A minibinder for a CIA30 family protein

An arginine on a surface loop is the most distinctive residue of this site on a CIA30 family protein from Catalimonadaceae. It has other basic residues for company, while a methionine, isoleucines and a phenylalanine offer a contrasting nonpolar surface.

The target, possibly one domain of the full protein, is: MDNDFFFLSNPQYQADWKCINDTIMGGISKSTAYQNHNNHLEWSGELSLKNNGGFASVRYEILPTINLQAYQGLSIVIIGDNKSYKLNLANQLTPKSPRFQARFHSCTTEQIVHIPFLELEASIRGRKVEESFDPSRISMVGFLISEQQEGPFHLTVKSIKPYVQ

The starting binder, a helical protein of 81 residues, is: MKSKKELKDEILKDLEEFESFELFLSNSKDNEFSEERLEEIYKKLDEFEDEIADKILENPNIDKAKLIKEYRKKMKKYIKQ

A model of the two together, with the target as the first chain:
Amino acid sequence: MDNDFFFLSNPQYQADWKCINDTIMGGISKSTAYQNHNNHLEWSGELSLKNNGGFASVRYEILPTINLQAYQGLSIVIIGDNKSYKLNLANQLTPKSPRFQARFHSCTTEQIVHIPFLELEASIRGRKVEESFDPSRISMVGFLISEQQEGPFHLTVKSIKPYVQ
Amino acid sequence: MKSKKELKDEILKDLEEFESFELFLSNSKDNEFSEERLEEIYKKLDEFEDEIADKILENPNIDKAKLIKEYRKKMKKYIKQ
Repeated sequence: MDNDFFFLSNPQYQADWKCINDTIMGGISKSTAYQNHNNHLEWSGELSLKNNGGFASVRYEILPTINLQAYQGLSIVIIGDNKSYKLNLANQLTPKSPRFQARFHSCTTEQIVHIPFLELEASIRGRKVEESFDPSRISMVGFLISEQQEGPFHLTVKSIKPYVQ
Repeated sequence: MKSKKELKDEILKDLEEFESFELFLSNSKDNEFSEERLEEIYKKLDEFEDEIADKILENPNIDKAKLIKEYRKKMKKYIKQ
């Protein structure tokens, strides 16, 4: 496979990972993200439930979009903290476009998580909708922590690669 | 040649504050708001997003940080009602 479509697998580039947390409505959760010297994404912070908060996220906008229609899903190599996270994908980033998410649990040791595209759940602004993810046009990859998991969190993402079975 | 709607969608896509609104609404459904209230909040957010995009489109040199701060205050006030 010769196609380098995620910056985590190409050490010559740093992806522009953006943290988006619960501050818009007065939440105080915080997080930071960077790629370390091995180009692993290090995402960490503190989740707070104060002021109706309780979420943090990080995302990378993919321009131009990536076509993974030949593949069944994503394999993600991680090291976590025993907390649960969501993979967050999008076909479009306009405000009312669906987000496609799948929940996964992390361990404190290295693990591989396989997320089939067909298992992604679509939502628009928190409302489940009946839409299918389009793997031919991927515009964003990201991660989310919520579900009242207050306190420090840390997720290391070593790679994001497509897979076939 | 892009339509006015497409230009406004691009403006809104680039504003990180709107992704935070979406994440807030997604998580607030589990915390304290009835379904009917969430619909009211969604509608108001749509109105505010459209107003922000219109102002930026009409004046690209506008102070976006100040503009978003104004709408954050309006949204907080609306949610408290």

That arginine is target R125, which faces the binder's third helix along with target K96 and R127. The binder's second helix lies across target I20, I24, M25 and F55, its fourth also reaches I24 and M25, and its first meets target E61, L93 and P95. All structures and binding effects here are computed estimates that await experimental confirmation.

1. Mutating the binder's F to H at position 24 likely makes it neither tighter nor looser than the starting design. Binder F24, in the second helix, rests against target M25, N52 and F55. Histidine keeps a flat ring but is more polar, and its contacts are unknown because the variant cannot be placed reliably. F24 stays.

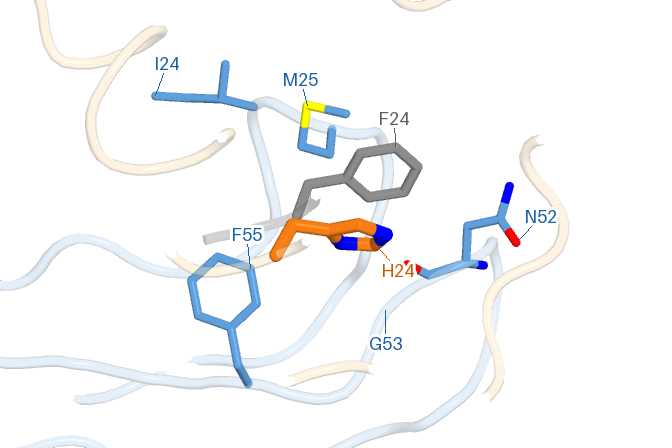
F to H at binder position 24, with the old side chain in gray, the new one in orange, and target I24, M25, N52, G53 and F55 in blue. Dashes in these pictures mark polar contacts in a single prediction; the description keeps to bonds found in a majority of the models.

2. Following E to R at position 17, the complex is predicted to be less stable. Binder E17, in the second helix, touches target I24. Reversing its charge may be unfavorable near a site rich in basic residues, though there is no dependable structure to check this against. E17 is retained.

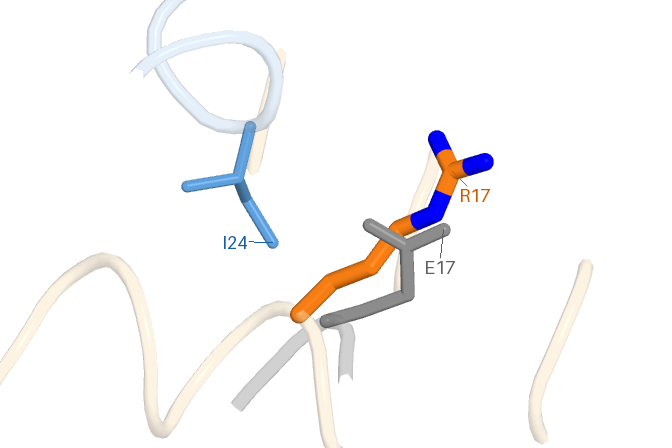
E to R at binder position 17, beside target I24.

3. Should F to Q at position 21 and R to T at position 72 be made, recognition of the target is expected to deteriorate. Binder F21 covers target I24 and M25, and binder R72 reaches I24 from the fourth helix. A polar amide and a short threonine plausibly cover this patch less well, but the new arrangement is uncertain and neither mutation can be blamed alone. Both are discarded.

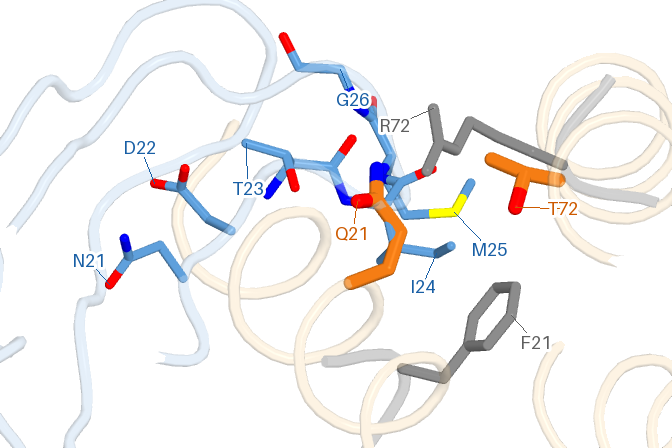
F to Q at binder position 21 and R to T at position 72, overlaid on the earlier pose near target residues N21 to G26.

4. Given E to Y at position 19, the variant is expected to roughly equal the best design so far in binding. Binder E19, in the second helix, contacts target I20 and forms salt bridges with target R59 and R99. Tyrosine gives up the charge, and without a trustworthy pose the absence of a penalty goes unexplained. E19 remains.

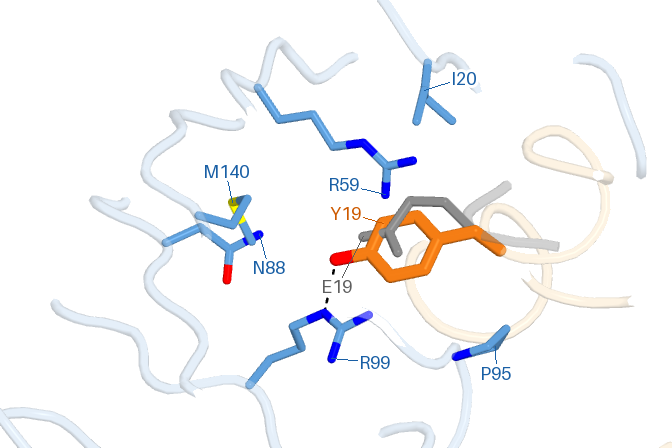
E to Y at binder position 19, among target residues including I20, R59, P95 and R99.

5. The variant with E to Y at position 17 and D to Q at position 46 is one to drop, as it is predicted to bind worse. Binder E17 lies against target I24, while D46, in the third helix, pairs with target K96 and R125. Lost negative charge could account for both this result and trial 2, but the variant's placement is unresolved and its mutations cannot be separated.

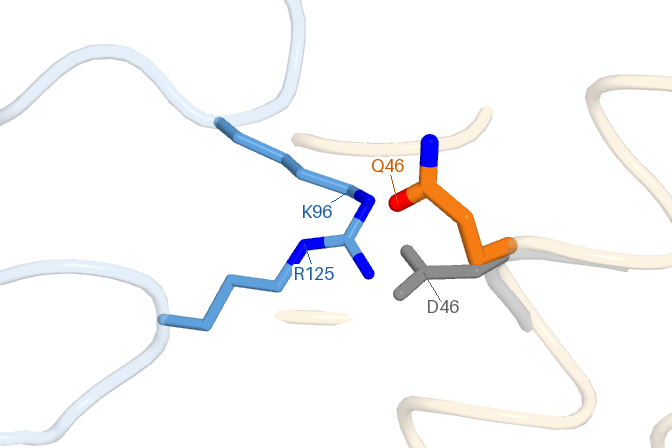
D to Q at binder position 46, overlaid on the earlier pose beside target K96 and R125.

6. Mutating L to M at position 12 likely gives a looser binder. Binder L12, in the first helix, sits against target P95. Branched leucine may fit the proline ring better than flexible methionine, whose contacts cannot be assigned with confidence. L12 stays.

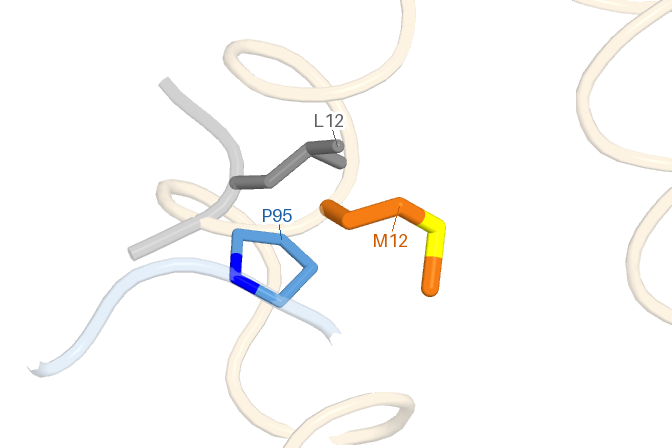
L to M at binder position 12, beside target P95.

7. Following F to L at position 21, the complex is computed to be about equally stable. No reliable pose emerges, but leucine may cover target I24 and M25 much as the ring does. That would suggest nonpolar character matters more here than aromaticity, which is compatible with trial 3. The starting design is still the best design so far.

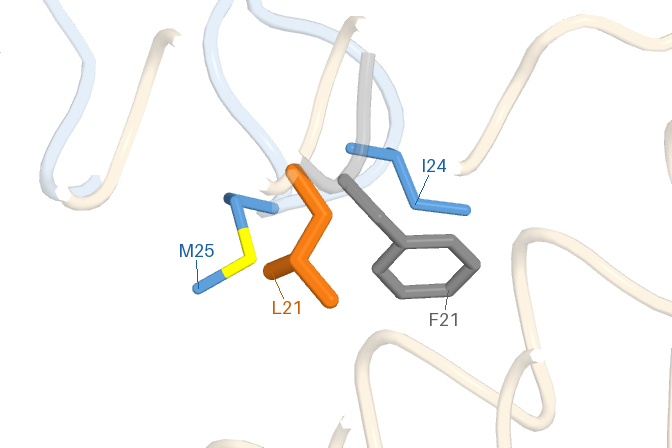
F to L at binder position 21, beside target I24 and M25.

8. Should Y to F at position 42 be made, recognition is predicted to improve. Binder Y42, in the third helix, lies against target R125 and R127 and hydrogen bonds to the R125 backbone. F42 keeps the packing and bonds to R125 through its own backbone, so the hydroxyl appears dispensable. Elsewhere, binder E22 gains a salt bridge to target R125, and binder N31 loses its hydrogen bond to target Q148. F42 is carried forward.

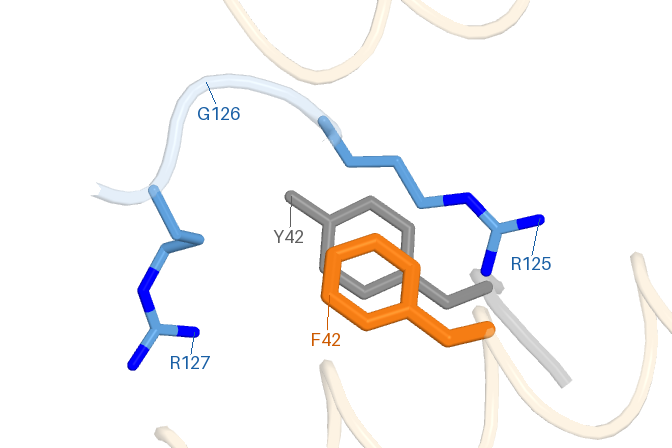
Y to F at binder position 42, with target R125, G126 and R127.

9. Given S to D at position 20, the variant is expected to fall far short of the best design so far in binding. Binder S20, in the second helix, nestles against target I24 and hydrogen bonds to the backbone of target N21. Aspartate is larger, charged and lacks the hydroxyl donor, so it probably fits poorly, although its position is uncertain. S20 is retained.

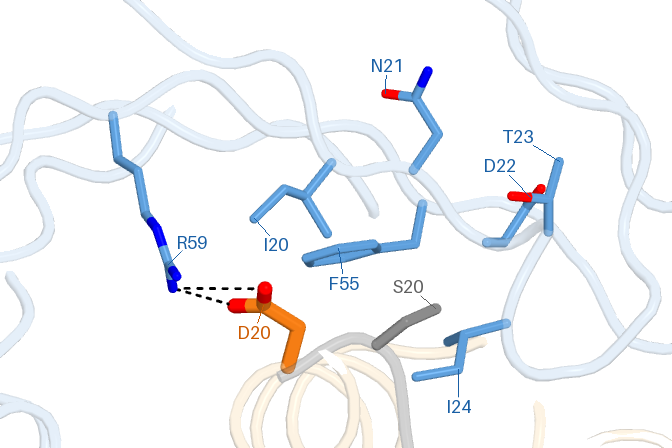
S to D at binder position 20, near target I20, N21, D22, I24 and F55.

10. The variant with E to S at position 22 is a keeper, predicted to bind far better. Binder E22, in the second helix, forms a salt bridge with target R125, whereas serine simply touches that arginine. The backbone hydrogen bond from binder F42 also disappears, as does the bridge from binder D46 to target K96. These losses do not explain the gain; perhaps a small neutral residue leaves R125 more room or costs less to bury.

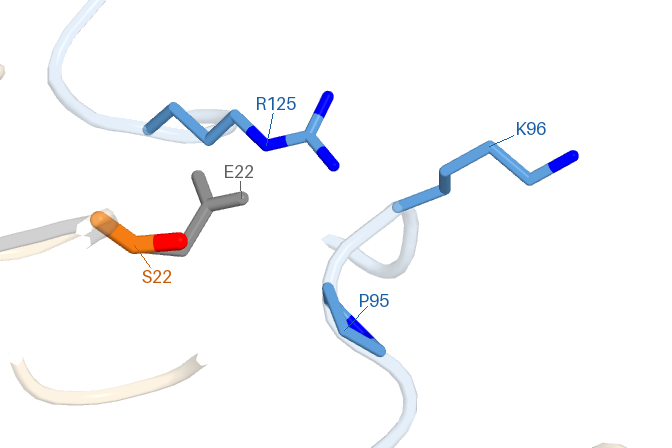
E to S at binder position 22, with target P95, K96 and R125.

11. Mutating L to D at position 15 and S to L at position 26 likely makes the binder much looser. Binder position 15, in a loop, has no lasting target contact in either form. In the second helix, binder S26 hydrogen bonds to the backbone of target G126, and leucine replaces that bond with nonpolar contact. Binder K13 also loses its bridge to target E61, though other contacts form. The cause could be the lost bonds or a disturbed binder loop, and neither mutation is kept.

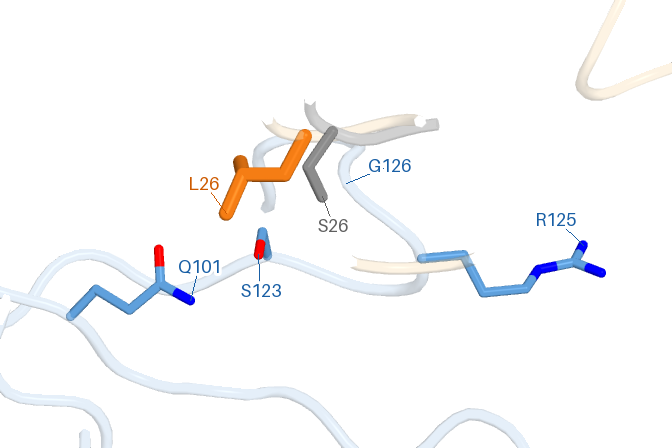
S to L at binder position 26, near target Q101, S123, R125 and G126.

12. Following F to H at position 24, now in a binder carrying F42 and S22, the modelled complex is less stable. Binder F24 touches target M25 and F55, but histidine keeps only F55, and the binder shifts on the target. Since the same mutation is neutral in trial 1, the value of phenylalanine seems to depend on the surrounding interface. F24 stays.

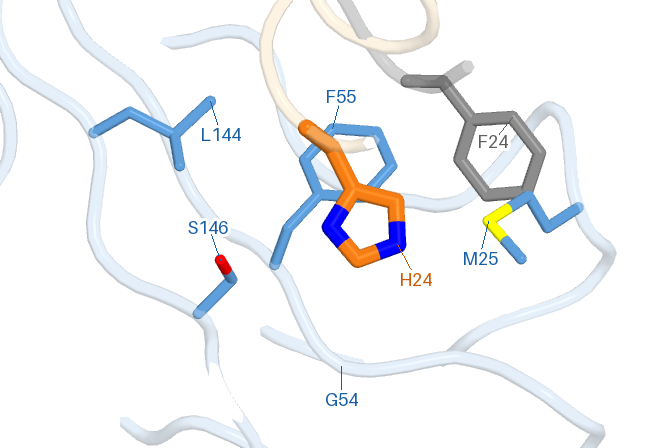
F to H at binder position 24, with the old binder overlaid on the new pose near target M25, F55, L144 and S146.

13. Should S to G at position 20 and D to S at position 30 be made, recognition is predicted to deteriorate sharply. Binder G20 loses the hydrogen bond to target N21 and only grazes target I20, I24 and F55, while loop position 30 makes no consistent contact before or after. Glycine may leave a gap and loosen the helix. Together with trial 9, this casts suspicion on position 20, though the mutation at 30 may contribute. Both are discarded.

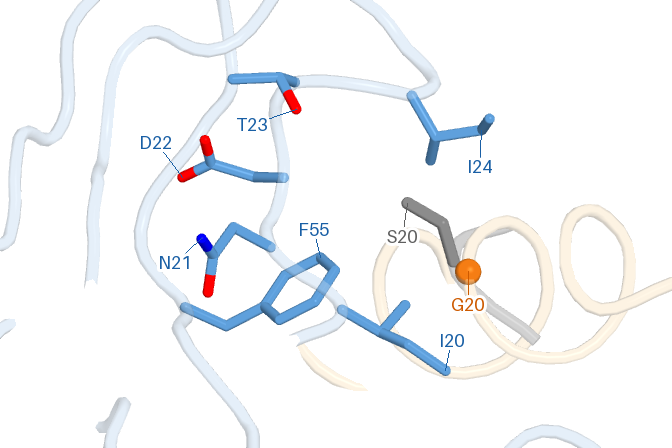
S to G at binder position 20, near target I20, N21, I24 and F55.

14. Given E to D at position 39 and K to I at position 76, the variant is expected to surpass the best design so far in binding. In the third helix, binder D39 preserves the salt bridge to target R127. In the fourth, I76 takes over lysine's contact with target M25, plausibly a better match for that nonpolar side chain. Binder L23 gains contact with target I20 and binder E35 bridges to target R127, while binder S20 loses its hydrogen bond. Both mutations are carried forward, with the credit unassigned.

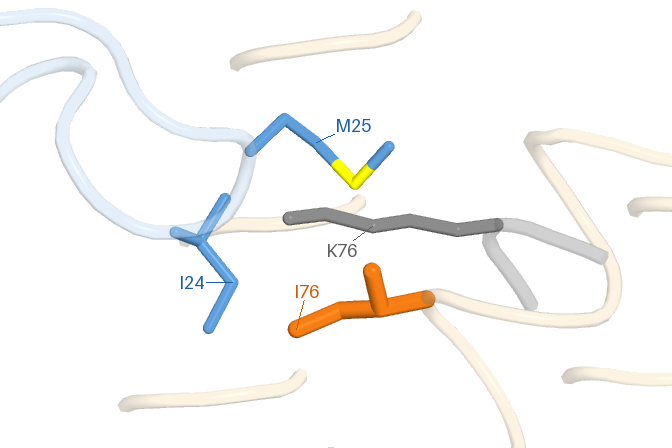
K to I at binder position 76, beside target I24 and M25.

15. The variant with S to T at position 3 and L to Q at position 45 is dropped, with weaker predicted binding. Binder position 3, in a loop, does not engage the target steadily in either form. Binder L45, in the third helix, leans on target R125, and glutamine keeps that contact while adding a hydrogen bond. Other bonds appear too, but binder L23, S26 and I79 lose their respective contacts with target I20, G126 and M25. The new hydrogen bonds may not repay those losses, though neither mutation is tested alone.

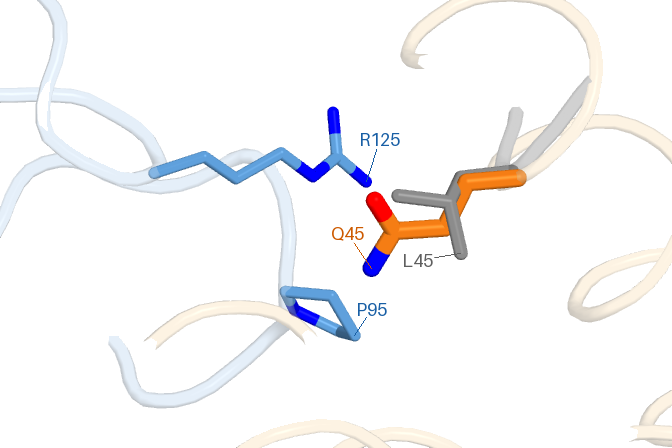
L to Q at binder position 45, with target P95 and R125.

16. Mutating N to L at position 31 likely loosens binding. Binder N31, in a loop, has no persistent target contact at this stage, and leucine merely brushes target N52. Binder L23 loses touch with target I20, while binder E35 gains a backbone hydrogen bond to target R127. The contacts give no clear cause, though leucine may suit this polar loop poorly. N31 stays.

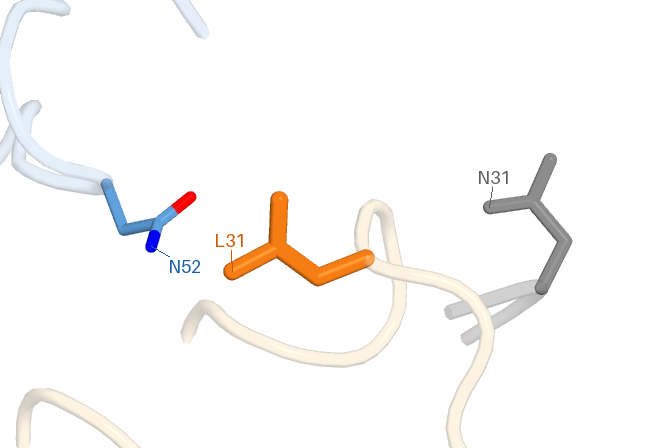
N to L at binder position 31, with the old binder overlaid on the new pose beside target N52.

The best design overall comes from trial 14 and is predicted to bind far better than the start. It combines E to S at position 22, E to D at position 39, Y to F at position 42 and K to I at position 76, and its interface is modelled with confidence.

Its sequence is: MKSKKELKDEILKDLEEFESFSLFLSNSKDNEFSEERLDEIFKKLDEFEDEIADKILENPNIDKAKLIKEYRKKMIKYIKQ

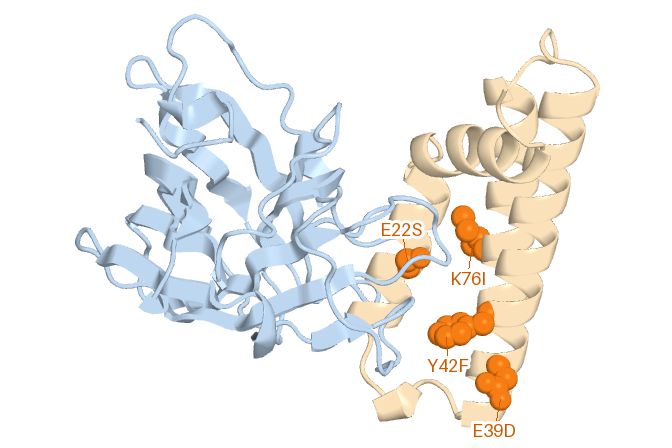
The final complex, with the target in pale blue, the binder in pale orange and side chains that differ from the start as orange spheres.

The predictions favor a binder that surrounds target R125 and R127 with both nonpolar packing and negative charge. Binder F42 and L45 supply the packing, D46 and E49 pair with R125, and E35 and D39 pair with R127. At binder position 22, however, a small neutral serine is strongly preferred to another acid. Over target I20, I24, M25 and F55, the favored design places nonpolar side chains at binder positions 21, 23, 24, 76 and 79. It also keeps serines at 20 and 26, close to the target backbone, leucine at 12 and glutamate at 17.

The predictions argue against aspartate at binder position 20, arginine at 17, methionine at 12, leucine at 31 and, in the improved interface, histidine at 24. Glycine at 20, leucine at 26 and glutamine at 21, 45 or 46 are suspect on the weaker evidence of paired mutations. Against this target, an added salt bridge or hydrogen bond is no assurance of better predicted binding, and side-chain size and fit appear to matter as much.